# A minibinder against a DUF1573 domain

The binder covers a patch of strands and adjoining loops on a DUF1573 domain-containing protein from Cytophagales, where hydrophobic side chains lie beside charged and polar ones. All structures and outcomes here come from computation, and no affinity has been measured.

Target sequence: MRLISSLFIISVFAFSCEQNGPSDKKETNPKTDTSAISASVIPADTANLPKFSFQESEFDFGQIKEGDVVKHTFKFTNTGKTNLVISDARGSCGCTIPSYPKEPIAPGAEGTIDVQFNSKNKTGVNQKFVSIVANTYPEVSSISIKATVEAKDASTGPLAH

Starting binder, 82 residues: SPKRRVRLFLLRDDDDPNRVYANIRITDPDGRERVWKFWASLEEAERILEEKVRGSPEGIRRVREAMEEIKNRLYVFVVFDI

Structure prediction before any mutation:
């Protein structure tokens, strides 16, 4: 597999690589358990790519009131061999807003993803995902938050801003 | 001839199955990048993305494939040259 050059090399390759991060031979999982679209370009040498190592990948706010704005900080270490560069992070709804470091994260260094959840109009059980795009393999990593949102007094329901 | 590299990230809206977030990043051979990020309907997103890869039949095919795949996934991430 190659990261450079040809259109067709980039599209879909069925490479068996010794990738220790997300890959063991069970690493066929995205390509066999799911539809083919997870078959992105496999870098030529994934052993030298950066890696997220999150202390936790999910956080439960528990029970909160509708309209509450809650925040949590996810801590990670770059356990790879090169700088980790995050190019985007996005919540699965406008209610979930991540903030991420713009500077490269050196090997062995720590970083954080700050996540804010606005519970307005989110009564009930919620699980929201944050997708993080970086120079890792796979290029998209996922963390999540959970909350059980109780209805607030509708006559005064404050709007969290 | 030198190729431009496209990195396309799509993320489905939890609240509206007809909405999608798109981040399309196009890197020129000299390393310059252009990035567009937006929320749109599936139909409008496909139109916008096809415009960004206009002139590449392979680019059009890859965008259409990604737009079909996002209907059944939380996200799609693909890389291709145009």
């Amino acid at each position: 597999m190659r990261l450079i050059s040809s259109l067709f090399i980039i599209s879909v390759f069925a490479f068996s690589c010794e990738q220790n991060g997300p890959s063991d031979k069970k690493e066929t999982n995205p390509k066999t358990d799911t539809s083919a679209i997870s078959a992105s370009v496999i870098p030529a040498d994934t052993a030298n790519l950066p890696k997220f190592s999150f202390q936790e990948s999910e956080f439960d706010f528990g029970q909160i009131k509708e309209g509450d704005v809650v925040k949590h900080t996810f801590k990670f270490t770059n356990t790879g061999k090169t700088n980790l560069v995050i190019s985007d992070a996005r919540g699965s709804c406008g209610c979930t807003i991540p903030s991420y470091p713009k500077e490269p994260i050196a090997p062995g260094a720590e970083g954080t993803i700050d996540v804010q959840f606005n519970s307005k109009n989110k009564t009930g059980v919620n699980q929201k995902f944050v997708s993080i795009v970086a120079n890792t393999y796979p290029e998209v990593s996922s963390i999540s938050i959970k909350a059980t949102v109780e209805a607030k007094d509708a006559s005064t329901g404050p709007l969290a801003h | 001839s030198p190729k431009r590299r496209v990195r396309l990230f799509l993320l489905r809206d939890d609240d509206d199955p007809n909405r999608v977030y798109a981040n399309i990043r196009i890197t020129d051979p000299d390393g310059r990048e252009r990035v567009w990020k937006f929320w749109a309907s599936l139909e409008e997103a496909e139109r916008i993305l096809e415009e960004k890869v206009r002139g590449s039949p392979e680019g059009i095919r890859r965008v259409r494939e990604a737009m079909e795949e996002i209907k059944n996934r939380l996200y799609v991430f693909v890389v291709f040259d145009i």

At the start, binder F9, Y75 and F77 lie against the target's V133/V140 patch. Binder L11, Y21 and N23 meet target D88 and R90, while binder D14 and D15 reach toward target S92, K128 and K122. Each trial mutates the best binder so far, called the parent sequence.

## Strand 4 and the loop before it

Q: Assume R73->V + L74->H + F77->I are introduced. Is binding predicted to drop?

A: Yes, sharply. The two loop positions lose their hold on target T34 and S92, and I77 keeps target E139 and V140 but misses V133. In the shifted pose, binder R7 gains a hydrogen bond to target S87, but binder F9 leaves target S131 and binder D14 loses its salt bridge. Isoleucine may lack the ring's reach, though any of the mutations could contribute.

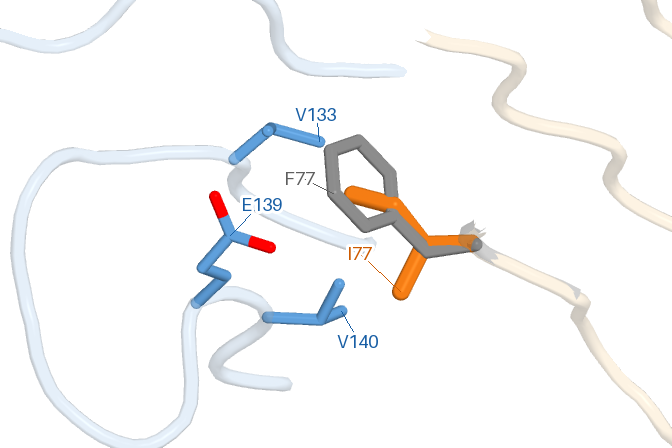
F77->I beside target V133, E139 and V140, with the old binder laid onto the new pose (old side chain gray, new orange, target blue). These views use one predicted model apiece and draw its polar contacts as dashes; the text goes by what most predictions agree on, which may be fewer bonds.

Q: Is it true that Y21->F + F77->P + D81->E leaves predicted binding unaffected?

A: No, it falls steeply, and the model cannot place the binder reliably. Phenylalanine lacks the hydroxyl with which Y21 hydrogen-bonds to target D88 and R90. Proline removes the ring at 77 and generally disrupts strands. Either could matter, whereas D81 has no stable contact to lose.

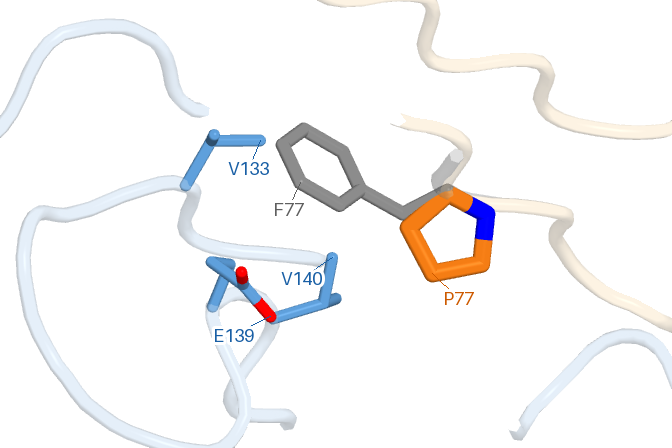
F77->P near target V133, E139 and V140, with the variant laid onto the parent's pose.

Q: True or false: R12->Q + F77->L changes predicted binding very little.

A: False; it deteriorates greatly. Position 12 grazes target S92 either way, but L77 keeps only E139, losing both valines. The pose shifts and binder F9 leaves target S131. This suggests that the patch needs a broad ring as well as hydrophobicity.

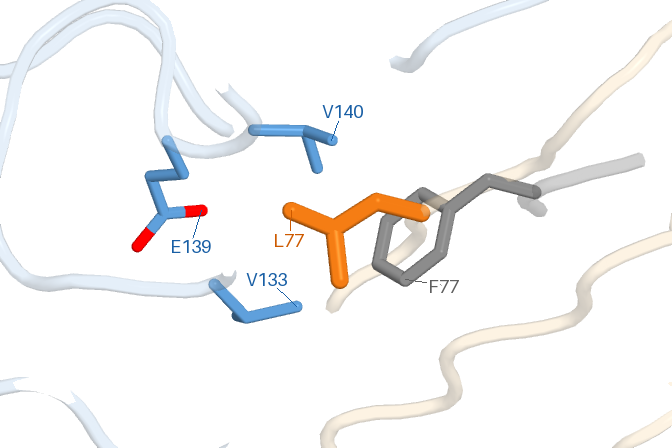
F77->L with target V133, E139 and V140.

Q: Does R73->P + L74->Q reduce predicted affinity?

A: No, it stays about level, and the parent is kept. The pose shifts and P73 gives up target T34, while Q74 brushes S92 as leucine does. This loop appears to contribute little.

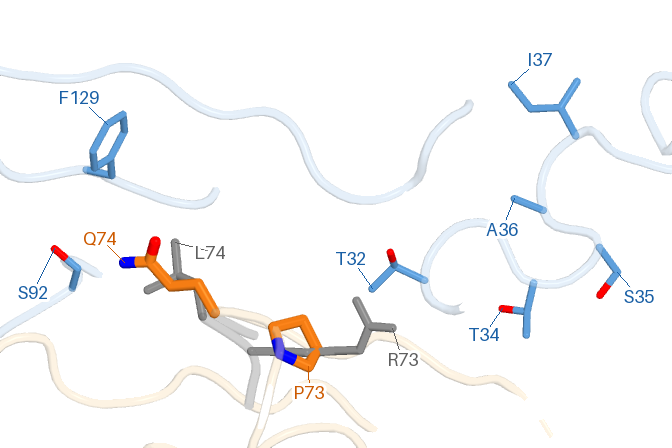
R73->P + L74->Q with target residues including T34, S92 and F129.

## Strand 1, its loops and its neighbours

Q: Would F9->W + L74->K be expected to bind less well than the parent sequence?

A: Yes, much less well. W9 keeps target S131 and V133 but trades V140 for D88 and R90, while K74 touches target D33 in a shifted pose. The larger indole may fit the valine patch poorly, although it is not tested alone.

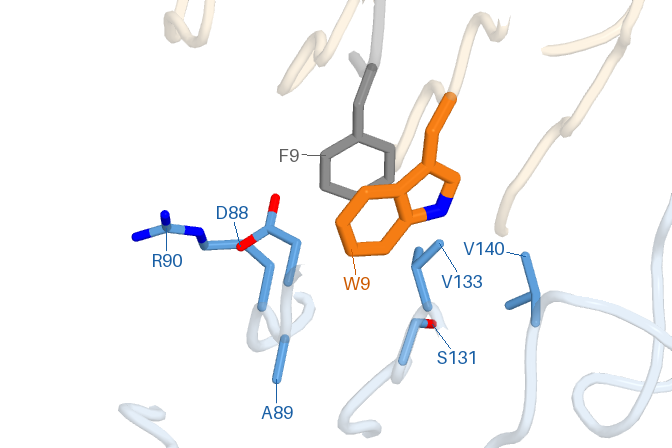
F9->W with target D88, R90, S131, V133 and V140.

Q: Assume K3->Y + E58->G + F77->L are introduced. Is binding predicted to drop?

A: Yes, by a wide margin. Positions 3 and 58 make no lasting contact before or after, though glycine could destabilize helix 2. L77 again loses both target valines, and binder F9 slips off S131 and V140. The repeat suggests that F77 also helps seat F9.

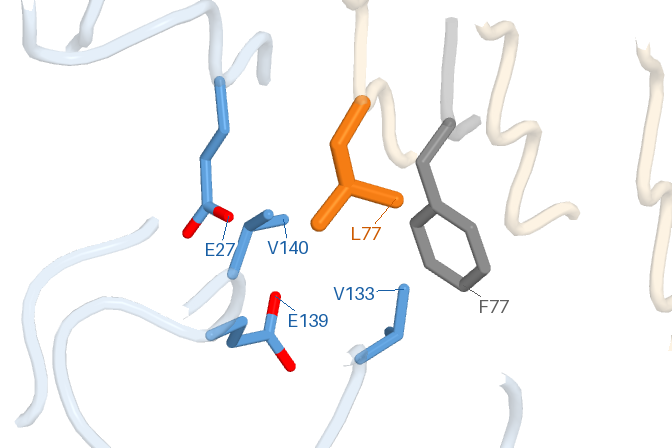
F77->L with target E27, V133, E139 and V140.

Q: Is it true that D14->Y + E69->K + R73->F leaves predicted binding unaffected?

A: No, it drops heavily, with no dependable pose. Binder D14 hydrogen-bonds to target S92, including backbone to backbone, and forms a salt bridge with K128. Bulky, uncharged tyrosine cannot make that bridge. It is the likeliest cause, since E69 has no stable contact and R73 has already proved replaceable.

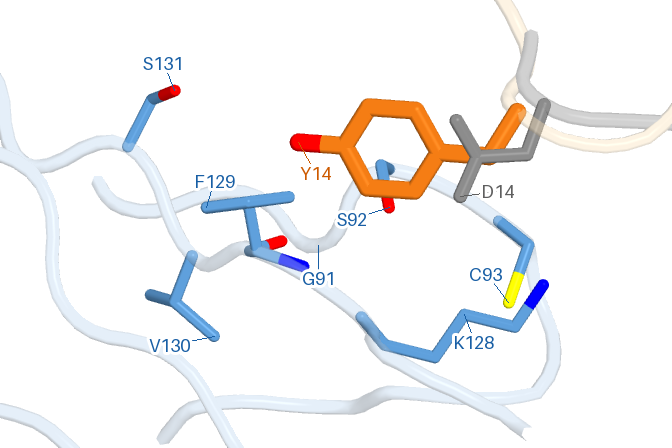
D14->Y near target S92, C93 and K128, with the variant laid onto the parent's pose.

## Strand 2 and the surrounding sheet

Q: True or false: Y21->L + E58->L changes predicted binding very little.

A: False; it is far weaker, and no convincing complex emerges. Leucine offers neither the ring that rests on target R90 nor the hydroxyl that bonds to D88 and R90. E58 makes no lasting contact, so suspicion falls on position 21.

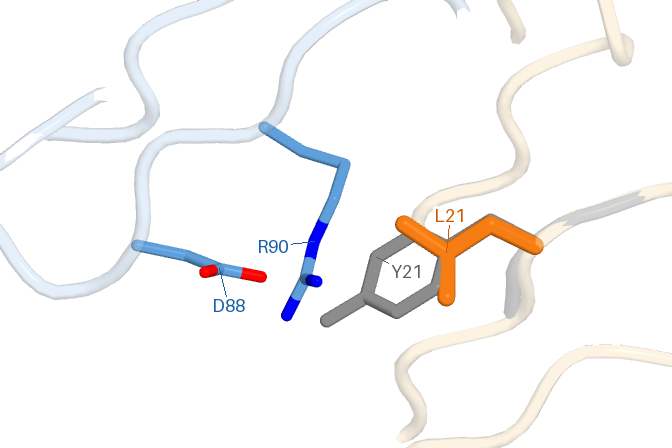
Y21->L near target D88 and R90, with the variant laid onto the parent's pose.

Q: Does R73->K + D81->E reduce predicted affinity?

A: No, it is essentially unchanged, so the parent stays. Both mutations preserve charge. K73 lets go of target T34, and position 81 remains out of contact. The pose differs, but the T34 contact again looks dispensable.

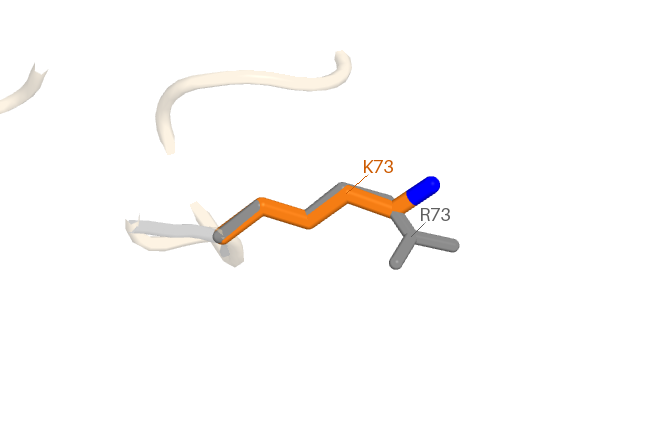
R73->K, with the old binder laid onto the new pose and no target residue near enough to draw.

Q: Would F9->M + L11->K + R73->M be expected to bind less well than the parent sequence?

A: Yes, far less well, and its placement is uncertain. Flexible methionine replaces the ring lying on target S131, V133 and V140. Lysine brings a positive charge to where L11 rests on target R90. Poorer packing and repulsion are both plausible and cannot be separated here.

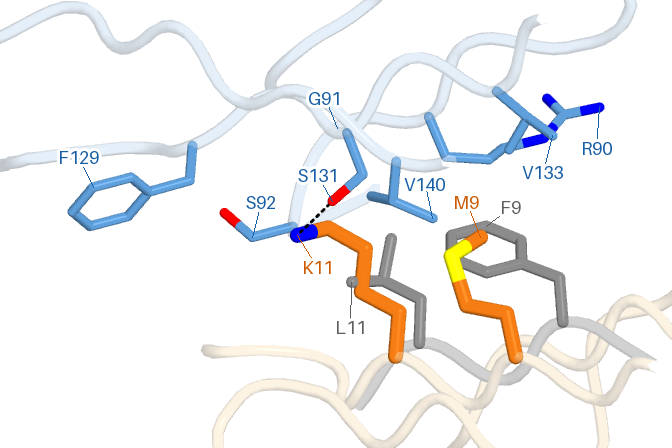
L11->K + F9->M with target residues including R90, S131, V133 and V140.

## Helix 2 and the sheet's polar contacts

Q: Assume D13->E + E69->Y + V79->A are introduced. Is binding predicted to drop?

A: No, it is predicted to rise, and this variant becomes the parent sequence. Y69 gives helix 2 a contact with target I37, A79 releases target V41, and E13 only skims S92. As the pose shifts, binder L11 adds packing against S92. The new aromatic contact may help, but no single mutation can take the credit.

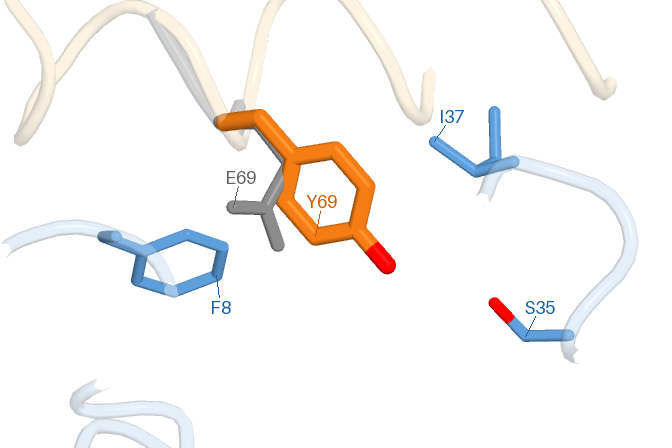
E69->Y with target F8, S35 and I37, the old binder laid onto the new pose.

Q: Is it true that D15->I + Y21->W + A79->K leaves predicted binding unaffected?

A: No, it drops. I15 loses the salt bridge to target K122. W21 still bonds to target D88 and lies on R90, but loses the hydrogen bond to R90 and the packing on D88. K79 gains a salt bridge with target E139 in the shifted pose, apparently too little to compensate.

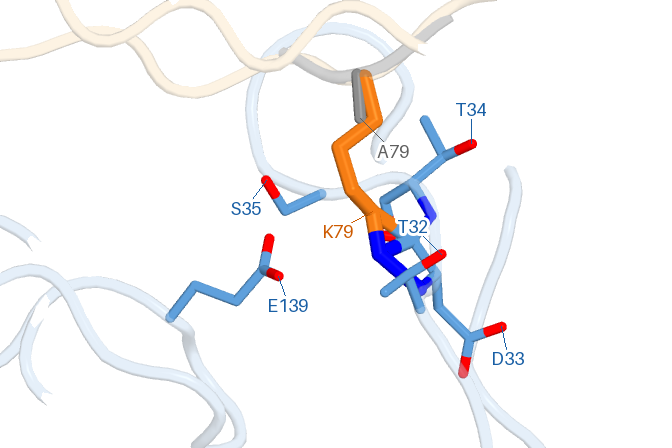
A79->K with target T34, S35 and E139, the old binder laid onto the new pose.

Q: True or false: L11->Y + D14->E + Y21->F changes predicted binding very little.

A: False; it worsens greatly, leaving no trustworthy pose. Tyrosine adds bulk where L11 meets target R90 and S92. Glutamate keeps the charge of D14 but may be too long for its bonds to S92 and K128. F21 again lacks the hydroxyl, and any of these could be responsible.

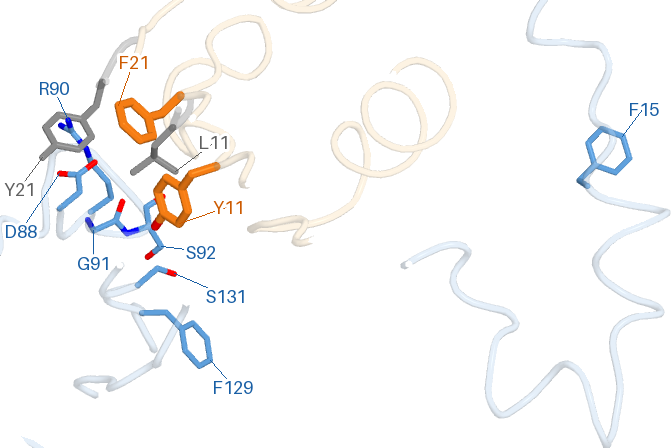
L11->Y + Y21->F with target residues including D88, R90 and S92.

Q: Does N23->R + Y69->E reduce predicted affinity?

A: Yes, severely. R23 replaces asparagine's hydrogen bond to target D88 with a salt bridge and also bonds to the S87 backbone, while E69 loses target I37. The pose shifts, bringing binder R7 to target E139 and binder L74 to F129. However, binder Y21 stops packing on D88 and binder K37 loses its own bridge to it. Arginine may displace its neighbours, so an added salt bridge need not be a net gain.

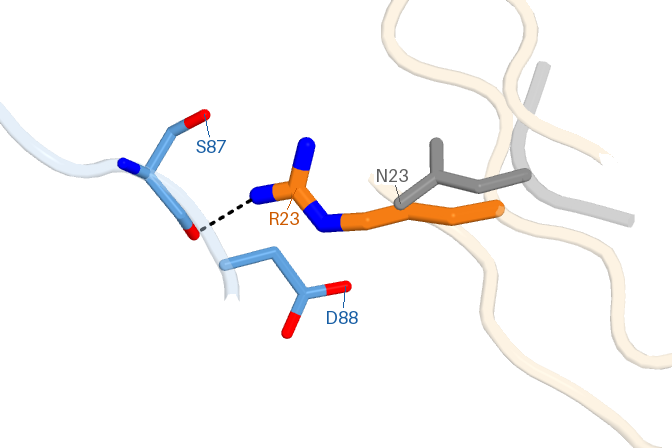
N23->R with target S87 and D88.

Q: Would F9->Y + Y21->L + N23->I be expected to bind less well than the parent sequence?

A: Yes, much less well, and the model settles on no reliable arrangement. L21 and I23 cannot form the side-chain hydrogen bonds to target D88, probably leaving its charge poorly satisfied. Y9 also brings a hydroxyl to the valine patch.

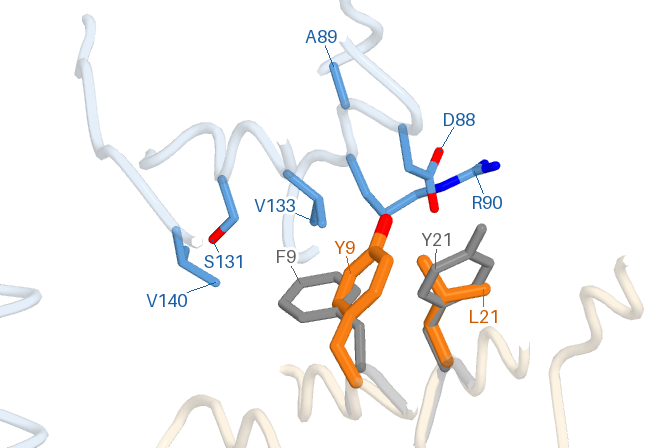
F9->Y + Y21->L near target D88, R90, V133 and V140, with the variant laid onto the parent's pose.

## The entry to strand 4

Q: Assume L74->E + Y75->V are introduced. Is binding predicted to drop?

A: No, it is predicted to rise, and both mutations are kept. Position 74 has no stable contact either way. Y75 rests on target V140, whereas V75 only grazes S131 and V140 in a shifted pose. The contacts do not explain the gain, though valine generally suits a strand.

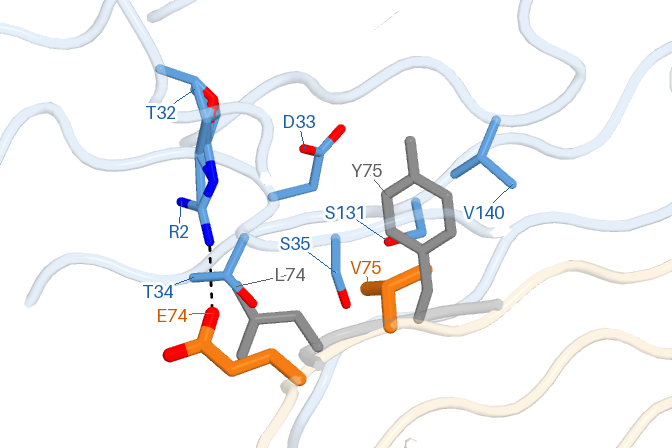
Y75->V + L74->E with target residues including T34, S131 and V140.

## What this target wants

The best design carries D13->E + E69->Y + V79->A + L74->E + Y75->V. It is predicted to bind better than the start, with a confidently modelled interface.

Final binder: SPKRRVRLFLLREDDDPNRVYANIRITDPDGRERVWKFWASLEEAERILEEKVRGSPEGIRRVREAMEYIKNREVVFVAFDI

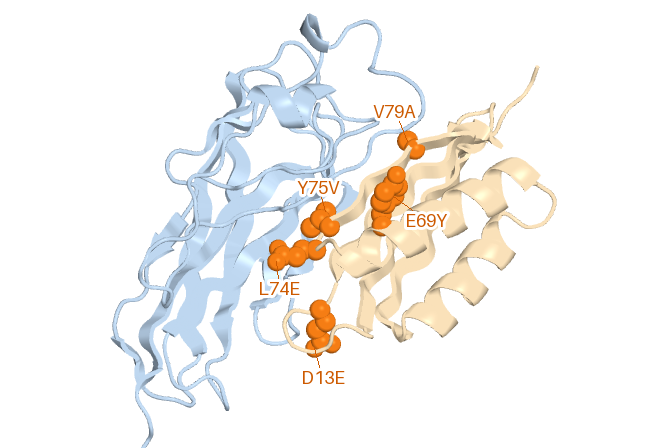
The final complex, with the target pale blue, the binder pale orange and side chains that differ from the start as orange spheres.

The predictions favor phenylalanine at binder positions 9 and 77, covering target V133 and V140. At target D88 and R90, they favor Y21 for its ring and hydroxyl, N23 as a compact hydrogen-bond partner, and L11 for packing, with binder W39 also resting on R90. Binder D14 supplies a short acidic side chain for target S92 and K128, and D15 pairs with K122.

At the margins, binder positions 73 and 74 tolerate several side chains, and smaller residues at 75 and 79 accompany the predicted gains. Y69 may offer useful packing, although its target partner moves from I37 to F8 in the final model.

Because mutations always come in groups, each preference is an inference. Even so, the predictions argue against aliphatic residues at 77, resizing F9, removing the hydroxyl of Y21, enlarging L11 or D14, and adding salt bridges at the expense of existing contacts.